# Designing a minibinder for a winged helix-turn-helix regulator

The target is a winged helix-turn-helix transcriptional regulator from the PVC group of bacteria, possibly just one domain of it. The binding site is mostly helical and mixes arginines and histidines with nonpolar residues.

Target sequence: MPSRPQLNPTLWRTCRVLSGRIRLQLLRQLHDAPGQCVSALAERVGIGISDASQELRRIQSRGLLRPEHQGVRLVYRLKSDPQVASAAPLLQALHSAFLHYPPEQDAAMAPIATGLAHERRIALVRELLKSDSAFSNLRQATRFSPAVASRHLLILETCGWVRRSRRTWSLQIPDHPLARALVKLLSTS

Starting binder, 65 residues: MSEREERRRDRRILRRLLEQVFRPGTADIDDFLDAMSPGARDRALRLYLRVIRGEITEEEAVARL

A model of the two together, with the target as the first chain:
């Protein structure tokens, strides 16, 4: 058997962060106007300051932003952490999406990220990257129960990542920079 | 447990799952769905995804379960 692509085994955690609509709004704000403090960000996305601080820490934990001191203020900028290998390509995809789509379309990234926001769904997608597969082959390759495999295939299908034709499941890549970056990350070590 | 009691419990579980969409949580969707009645799991998942896509509200999803 070929060696499993490995590395950044926490990509699904980054997808969980990107699945949050408030976190996508915060990312858009920092793209459009870098160097905002938490109170300005909270006001602009319409949440409490404590909630904004927690959401920014979650985005930071995935290496997608950096707090910086500007005098006595703490401000935030989108900047990839080189210790998080997925961060740079995902920030480039976010940059491309924010440049090409208006803010009203940022929410479309939520289902794209949701589809891959689970290690079991990433496992299914990795199998489908190798080849189209019947349900039984996917279960054999992943060792998931029928209920678990069916549940996660339904989520993937609803999020636009897979489709079924008769007994065959196949990968379907959403037409979006975020989805293309995620597929590239899943295809490499 | 009666069907009525099962529906109430399943609605509470769906409400908790939906709270994780808008607040940072560590809960695994598999844990929420496995706690539900088996007959409700597919419907709950479909309602959850409609909330995620912005097609319906959290309250609409719970009411429809």
């Amino acid at each position: 058997m070929p060696s499993r692509p490995q590395l950044n085994p926490t990509l699904w955690r980054t997808c969980r962060v990107l699945s949050g609509r408030i976190r996508l709004q915060l990312l858009r704000q920092l793209h459009d106007a870098p160097g905002q403090c938490v109170s300005a960000l909270a006001e602009r996305v319409g949440i409490g300051i404590s909630d904004a601080s927690q959401e920014l820490r979650r985005i930071q934990s995935r290496g997608l932003l950096r707090p910086e001191h500007q005098g006595v203020r703490l401000v935030y900028r989108l900047k990839s952490d080189p210790q998080v290998a997925s961060a740079a390509p995902l920030l480039q995809a976010l940059h491309s999406a924010f440049l090409h789509y208006p803010p009203e379309q940022d929410a479309a990234m939520a289902p794209i990220a949701t589809g891959l926001a689970h290690e079991r769904r990433i496992a299914l997608v990795r199998e489908l990257l190798k080849s189209d597969s019947a349900f039984s082959n996917l279960r054999q390759a992943t060792r998931f129960s029928p209920a678990v495999a069916s549940r996660h295939l339904l989520i993937l299908e609803t999020c636009g990542w897979v489709r079924r034709s008769r007994r065959t499941w196949s990968l379907q890549i959403p037409d979006h920079p975020l989805a293309r970056a995620l597929v590239k990350l899943l295809s490499t070590s | 447990m009666s069907e009525r009691e099962e529906r109430r419990r399943d609605r509470r579980i769906l409400r908790r799952l939906l709270e994780q969409v808008f607040r940072p949580g560590t809960a695994d969707i598999d844990d929420f769905l496995d706690a539900m009645s088996p007959g409700a799991r597919d419907r709950a998942l479909r309602l959850y995804l409609r909330v995620i896509r912005g097609e319906i509200t959290e309250e609409e999803a719970v009411a429809r379960l």

All structures and binding outcomes here are computed, not measured. Each variant makes one change to the parent sequence, meaning the best design so far.

## D28Y

In our computational screen, D28Y is predicted to weaken binding greatly. The binder's loop aspartate lies against target H118 and hydrogen-bonds to it. With tyrosine, no reliable pose emerges, so we can only infer that a bulky ring cannot replace this small polar group.

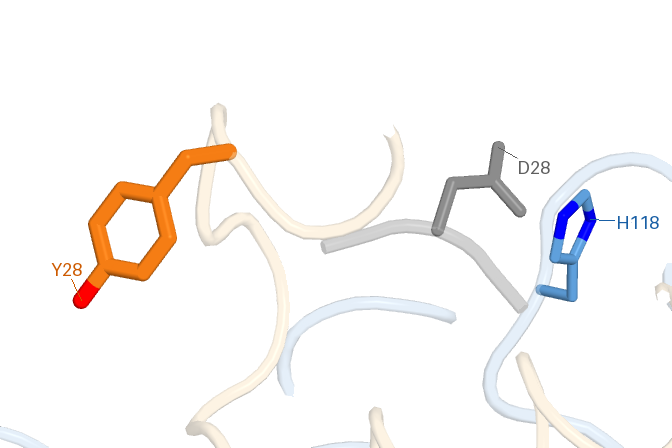
D28Y laid onto the parent's pose near target H118, with the old side chain gray, the new one orange and target residues blue. In every panel, a dashed line is a polar contact in that particular model; a bond that most other predictions lack is treated as absent in the text.

## R53N

With R53N on the binder, predicted affinity decreases relative to the parent sequence. The arginine, in helix 3, rests on target T158, whereas asparagine only grazes target P111. The shorter side chain may lack the reach, and new packing by binder V21 and P24 does not compensate.

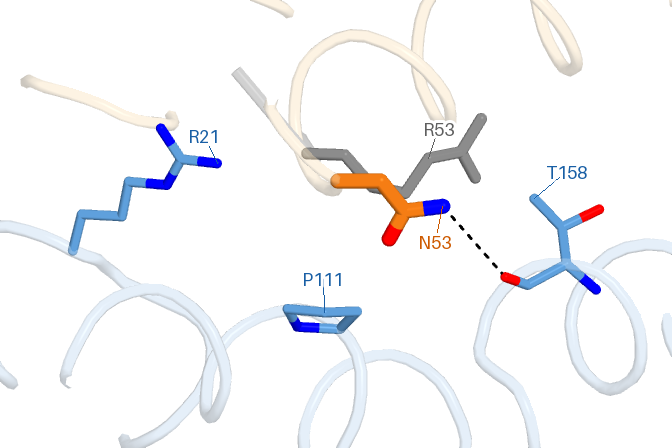
R53N with target R21, P111 and T158.

## A27P

The modelled interface after A27P is plausibly as stable as before. The binder's loop alanine only brushes target R16, and in a shifted pose proline only brushes target R23. This position seems peripheral, and the parent sequence stays.

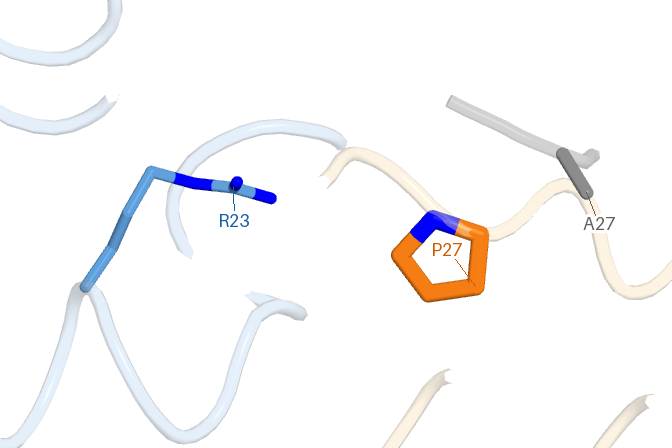
A27P near target R23, with the old binder laid onto the new pose.

## L33N

L33N is predicted to leave binding about unchanged. The leucine, in the binder's helix 2, lies against target R151. Asparagine keeps that contact and adds a hydrogen bond, perhaps trading nonpolar surface for a polar interaction of similar worth. Leucine is retained.

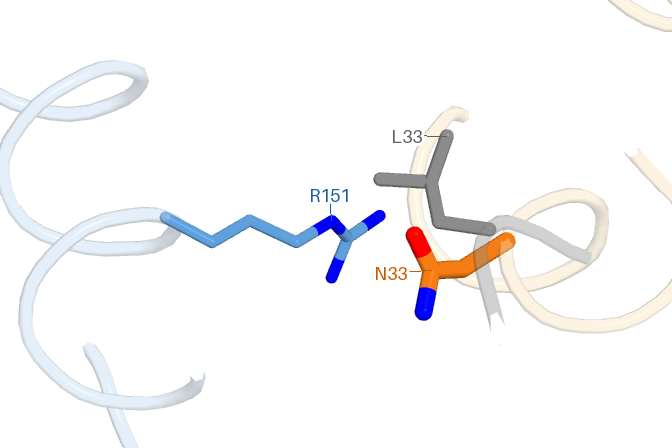
L33N beside target R151.

## D34Y

For D34Y, computed affinity increases, and this variant becomes the parent sequence. In the binder's helix 2, a salt bridge to target R151 gives way to a ring resting on that arginine. Binder D28 also gains a salt bridge to target R121, while binder D30 and L33 meet target I155. The benefit may lie in these neighbouring adjustments.

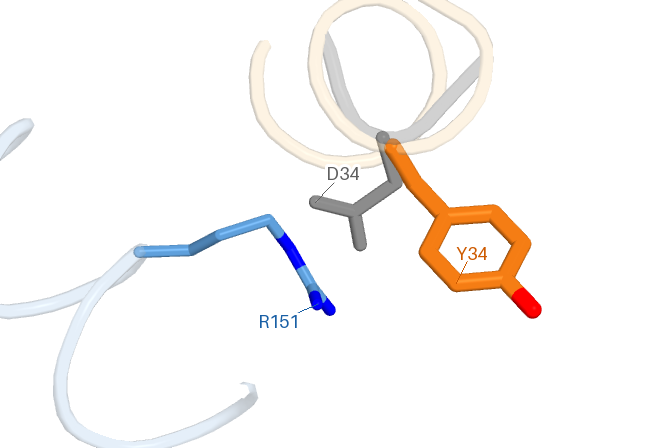
D34Y beside target R151, with the old binder laid onto the new pose.

## P24Y

After P24Y, the modelled interface is plausibly more stable, and the change is carried forward alongside Y34. The proline, at the end of the binder's helix 1, skims target D51, Q54, E55 and R58. Tyrosine makes a backbone hydrogen bond to target R58, and binder F22 and I52 gain packing. Releasing proline's backbone constraint may matter more than adding the ring.

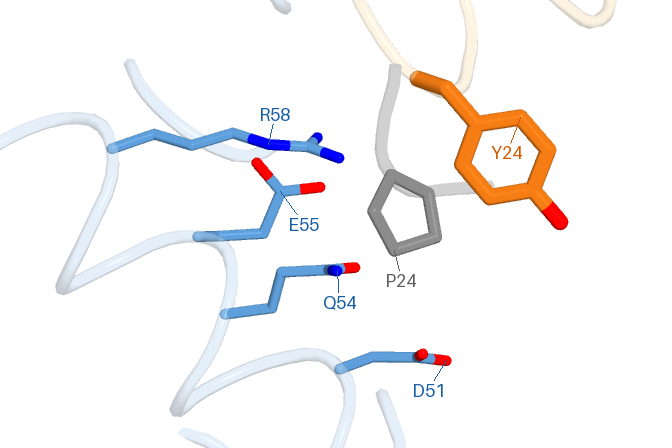
P24Y with target D51, Q54, E55 and R58.

## R53I

Our screen predicts that R53I weakens binding sharply. In this parent sequence, the binder's arginine makes only glancing contact with target A107 and P111. Isoleucine sits against target T158, but binder I29 and D30 lose their packing on target I155 and H152. Both replacements at 53 are shorter and uncharged, suggesting that length or charge matters, though the local contacts do not explain so large a drop.

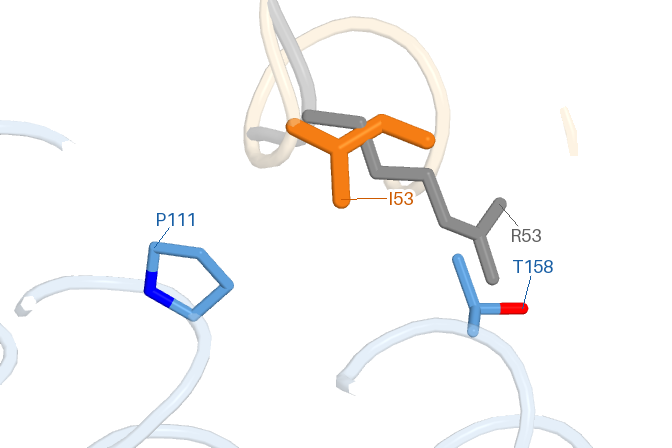
R53I with target P111 and T158, the old binder laid onto the new pose.

## F22H

With F22H, predicted affinity falls far below that of the parent sequence. The phenylalanine, in the binder's helix 1, lies against target R21, and the histidine variant has no dependable pose. A smaller, more polar ring may be a poorer partner for the arginine, or may support the binder's fold less well.

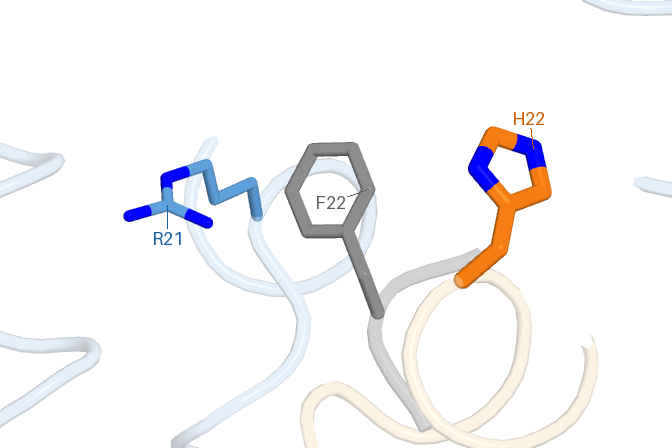
F22H near target R21.

## G25W

The interface after G25W is predicted to be much less stable. The binder's loop glycine lightly touches target R16 and R23, and tryptophan yields no convincing pose. The loop probably needs glycine's small size or backbone freedom.

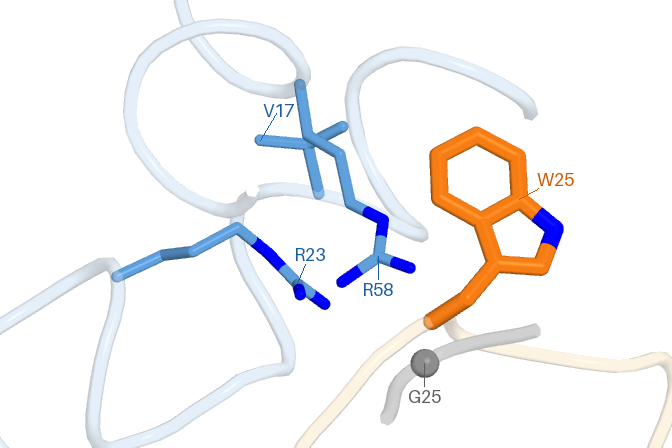
G25W with target V17, R23 and R58.

## I52F

I52F is predicted to weaken binding greatly. The isoleucine, in the binder's helix 3, rests on target A110 and P111. Phenylalanine keeps both contacts and reaches target S19 and R21, but binder I29 loses target I155. The ring touches more, yet may disturb the fit elsewhere.

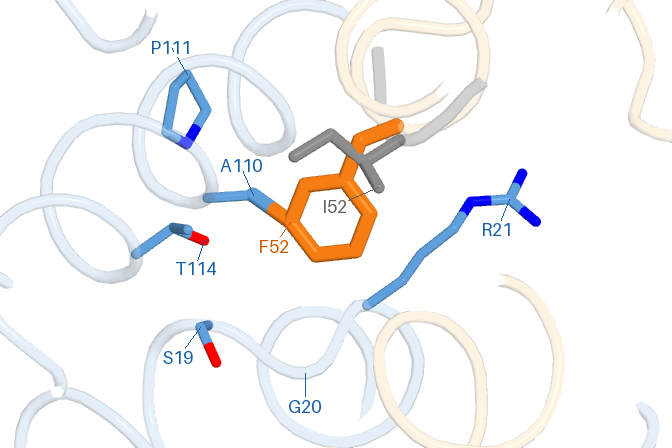
I52F among target S19, G20, R21, A110, P111 and T114.

## Y34D

For Y34D, computed affinity rises far above that of the parent sequence, and the change is kept. Ring packing on target R151 reverts to a salt bridge, and the pose shifts. Binder D28 gives up salt bridges to target R16 and R121, but it and binder D30 gain hydrogen bonds to target H118. Binder T26 meets target R58.

Tyrosine is favored at 34 when the binder has P24, and aspartate when it has Y24. The preference therefore seems to depend on the surrounding sequence and pose.

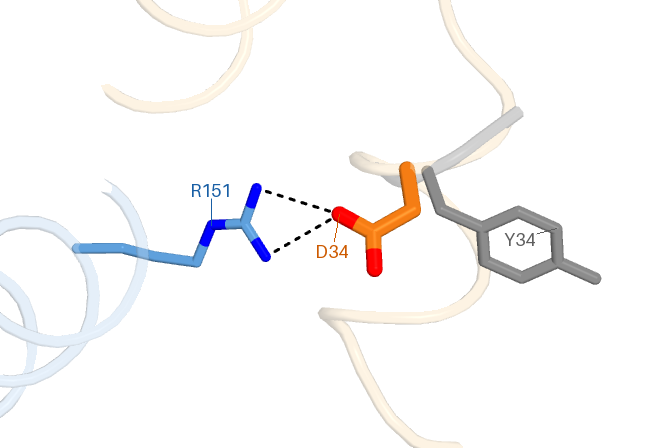
Y34D beside target R151, with the old binder laid onto the new pose.

## D30E

After D30E, the modelled interface is plausibly far less stable. The aspartate, in the binder's helix 2, hydrogen-bonds to target H118 and H152 and forms salt bridges with target R120 and R151. Of these polar links, glutamate keeps only the bridge to R151. The pose shifts, bringing binder R41 near the like-charged target R151. The charge is the same, so one extra methylene appears to spoil the geometry.

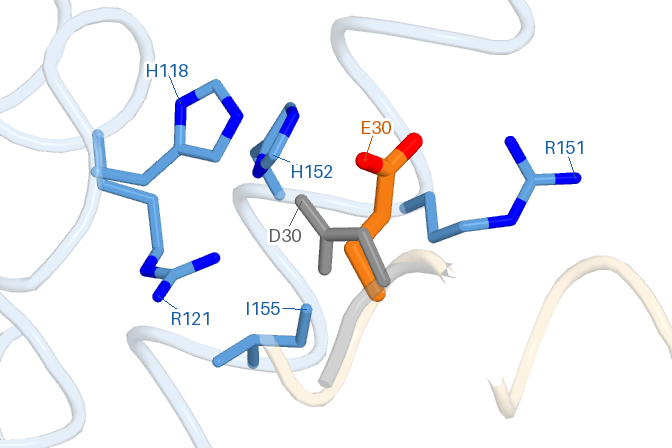
D30E with target H118, R121, R151, H152 and I155, the old binder laid onto the new pose.

## L49K

In our screen, L49K is predicted to weaken binding markedly. The leucine, in the binder's helix 3, covers target L154, I155 and T158. Lysine keeps only L154 and forms a salt bridge with target E157. The pose moves, and binder Y24 and G25 lose their backbone hydrogen bonds to target R23. An ion pair seems a poor exchange for snug nonpolar packing.

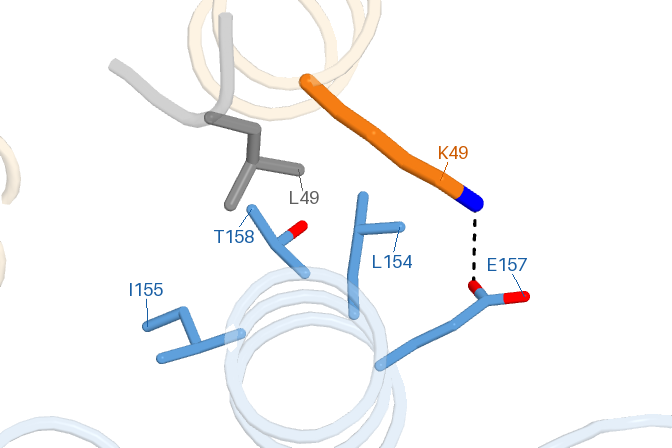
L49K with target L154, I155, E157 and T158.

## D30Y

With D30Y, predicted affinity decreases steeply. Tyrosine lies against target V148, R151 and H152 but makes none of the aspartate's hydrogen bonds or salt bridges. As with glutamate, binder D28 loses its hydrogen bond to target H118. Together, these variants suggest that position 30 needs both negative charge and short reach.

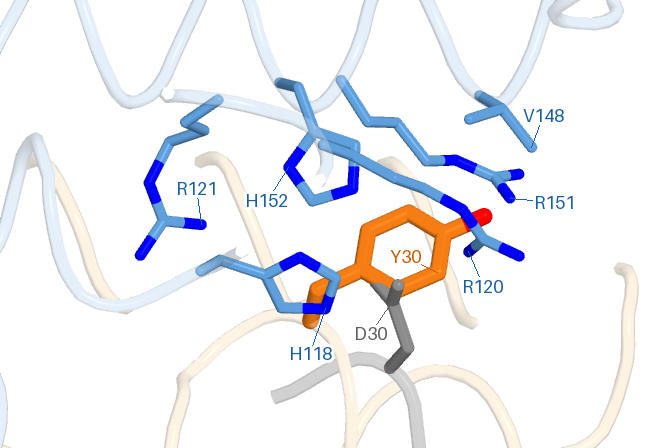
D30Y with target H118, R120, R121, V148, R151 and H152.

## L33F

The modelled interface after L33F is plausibly as stable as before. Phenylalanine rests on target R151 just as leucine does, although binder D34 loses its salt bridge and binder I29 its packing on target I155. Position 33 appears tolerant, and the parent sequence keeps leucine.

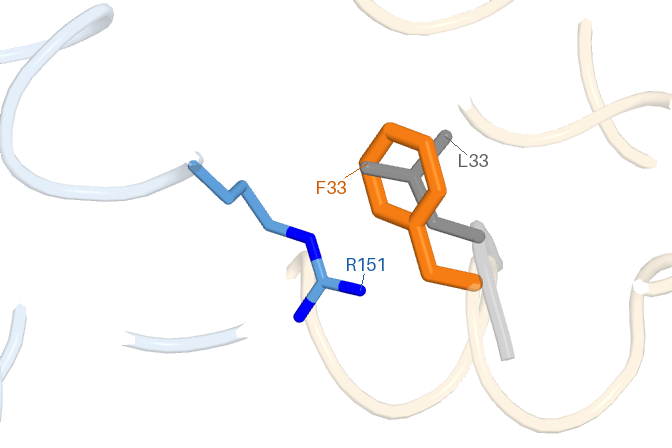
L33F beside target R151.

## L49F

L49F is predicted to weaken binding greatly. Phenylalanine keeps target T158 but leaves target L154 and I155 for P111, T114 and C159. As with lysine, the pose shifts and the backbone hydrogen bonds to target R23 disappear. Nonpolar character alone seems insufficient without leucine's shape.

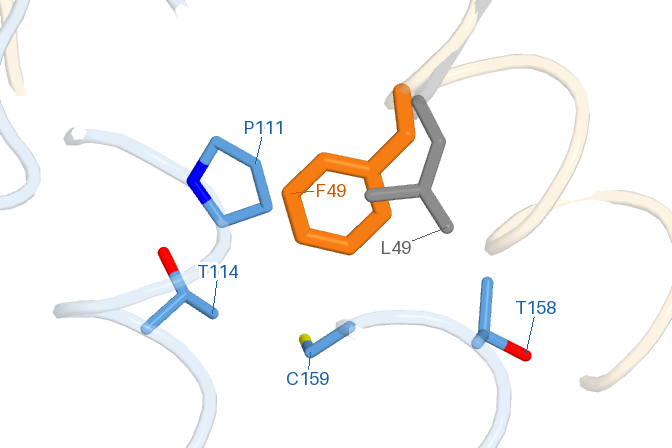
L49F with target P111, T114, T158 and C159, the old binder laid onto the new pose.

## The final design

The best design is the one produced by Y34D. Because that change restores the original aspartate, it differs from the start only by P24Y. It is predicted to bind far better than the start, with a confidently modelled interface.

Final binder: MSEREERRRDRRILRRLLEQVFRYGTADIDDFLDAMSPGARDRALRLYLRVIRGEITEEEAVARL

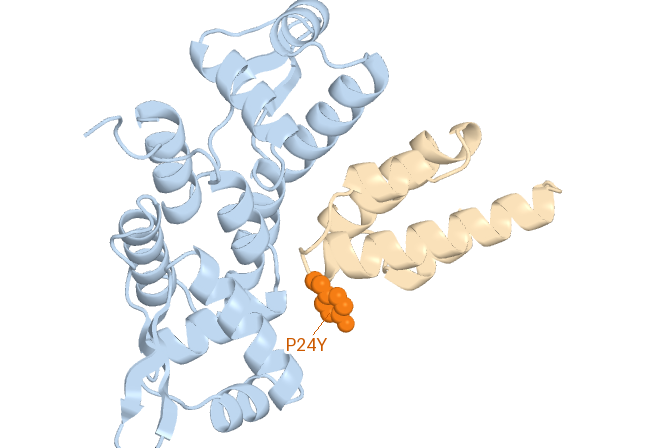
The whole final complex, with the target pale blue, the binder pale orange and the changed side chain, Y24, as orange spheres.

## What this target wants from a binder

The predictions favor short acidic side chains facing the target's basic cluster. Binder D30 engages target H118, R120, R151 and H152, while binder D28 adds a hydrogen bond to target H118. Binder D34 pairs with target R151 and is preferred when Y24 is present.

They also favor closely fitting nonpolar residues. Binder L49 covers target L154, I155 and T158, with binder I29, L45 and Y48 also meeting I155. Isoleucine at binder position 52 and arginine at 53 both contact target T158.

At the end of the binder's helix 1, the predictions favor F22, Y24 and G25, the last two making backbone hydrogen bonds to target R23. Binder positions 27 and 33 tolerate the changes tried.

The changes to avoid on the binder are large rings at 25, 28, 30, 49 and 52, a longer acid at 30, lysine at 49, histidine at 22, and shorter, uncharged residues at 53. In these models, a new contact is seldom worth disturbing the existing fit.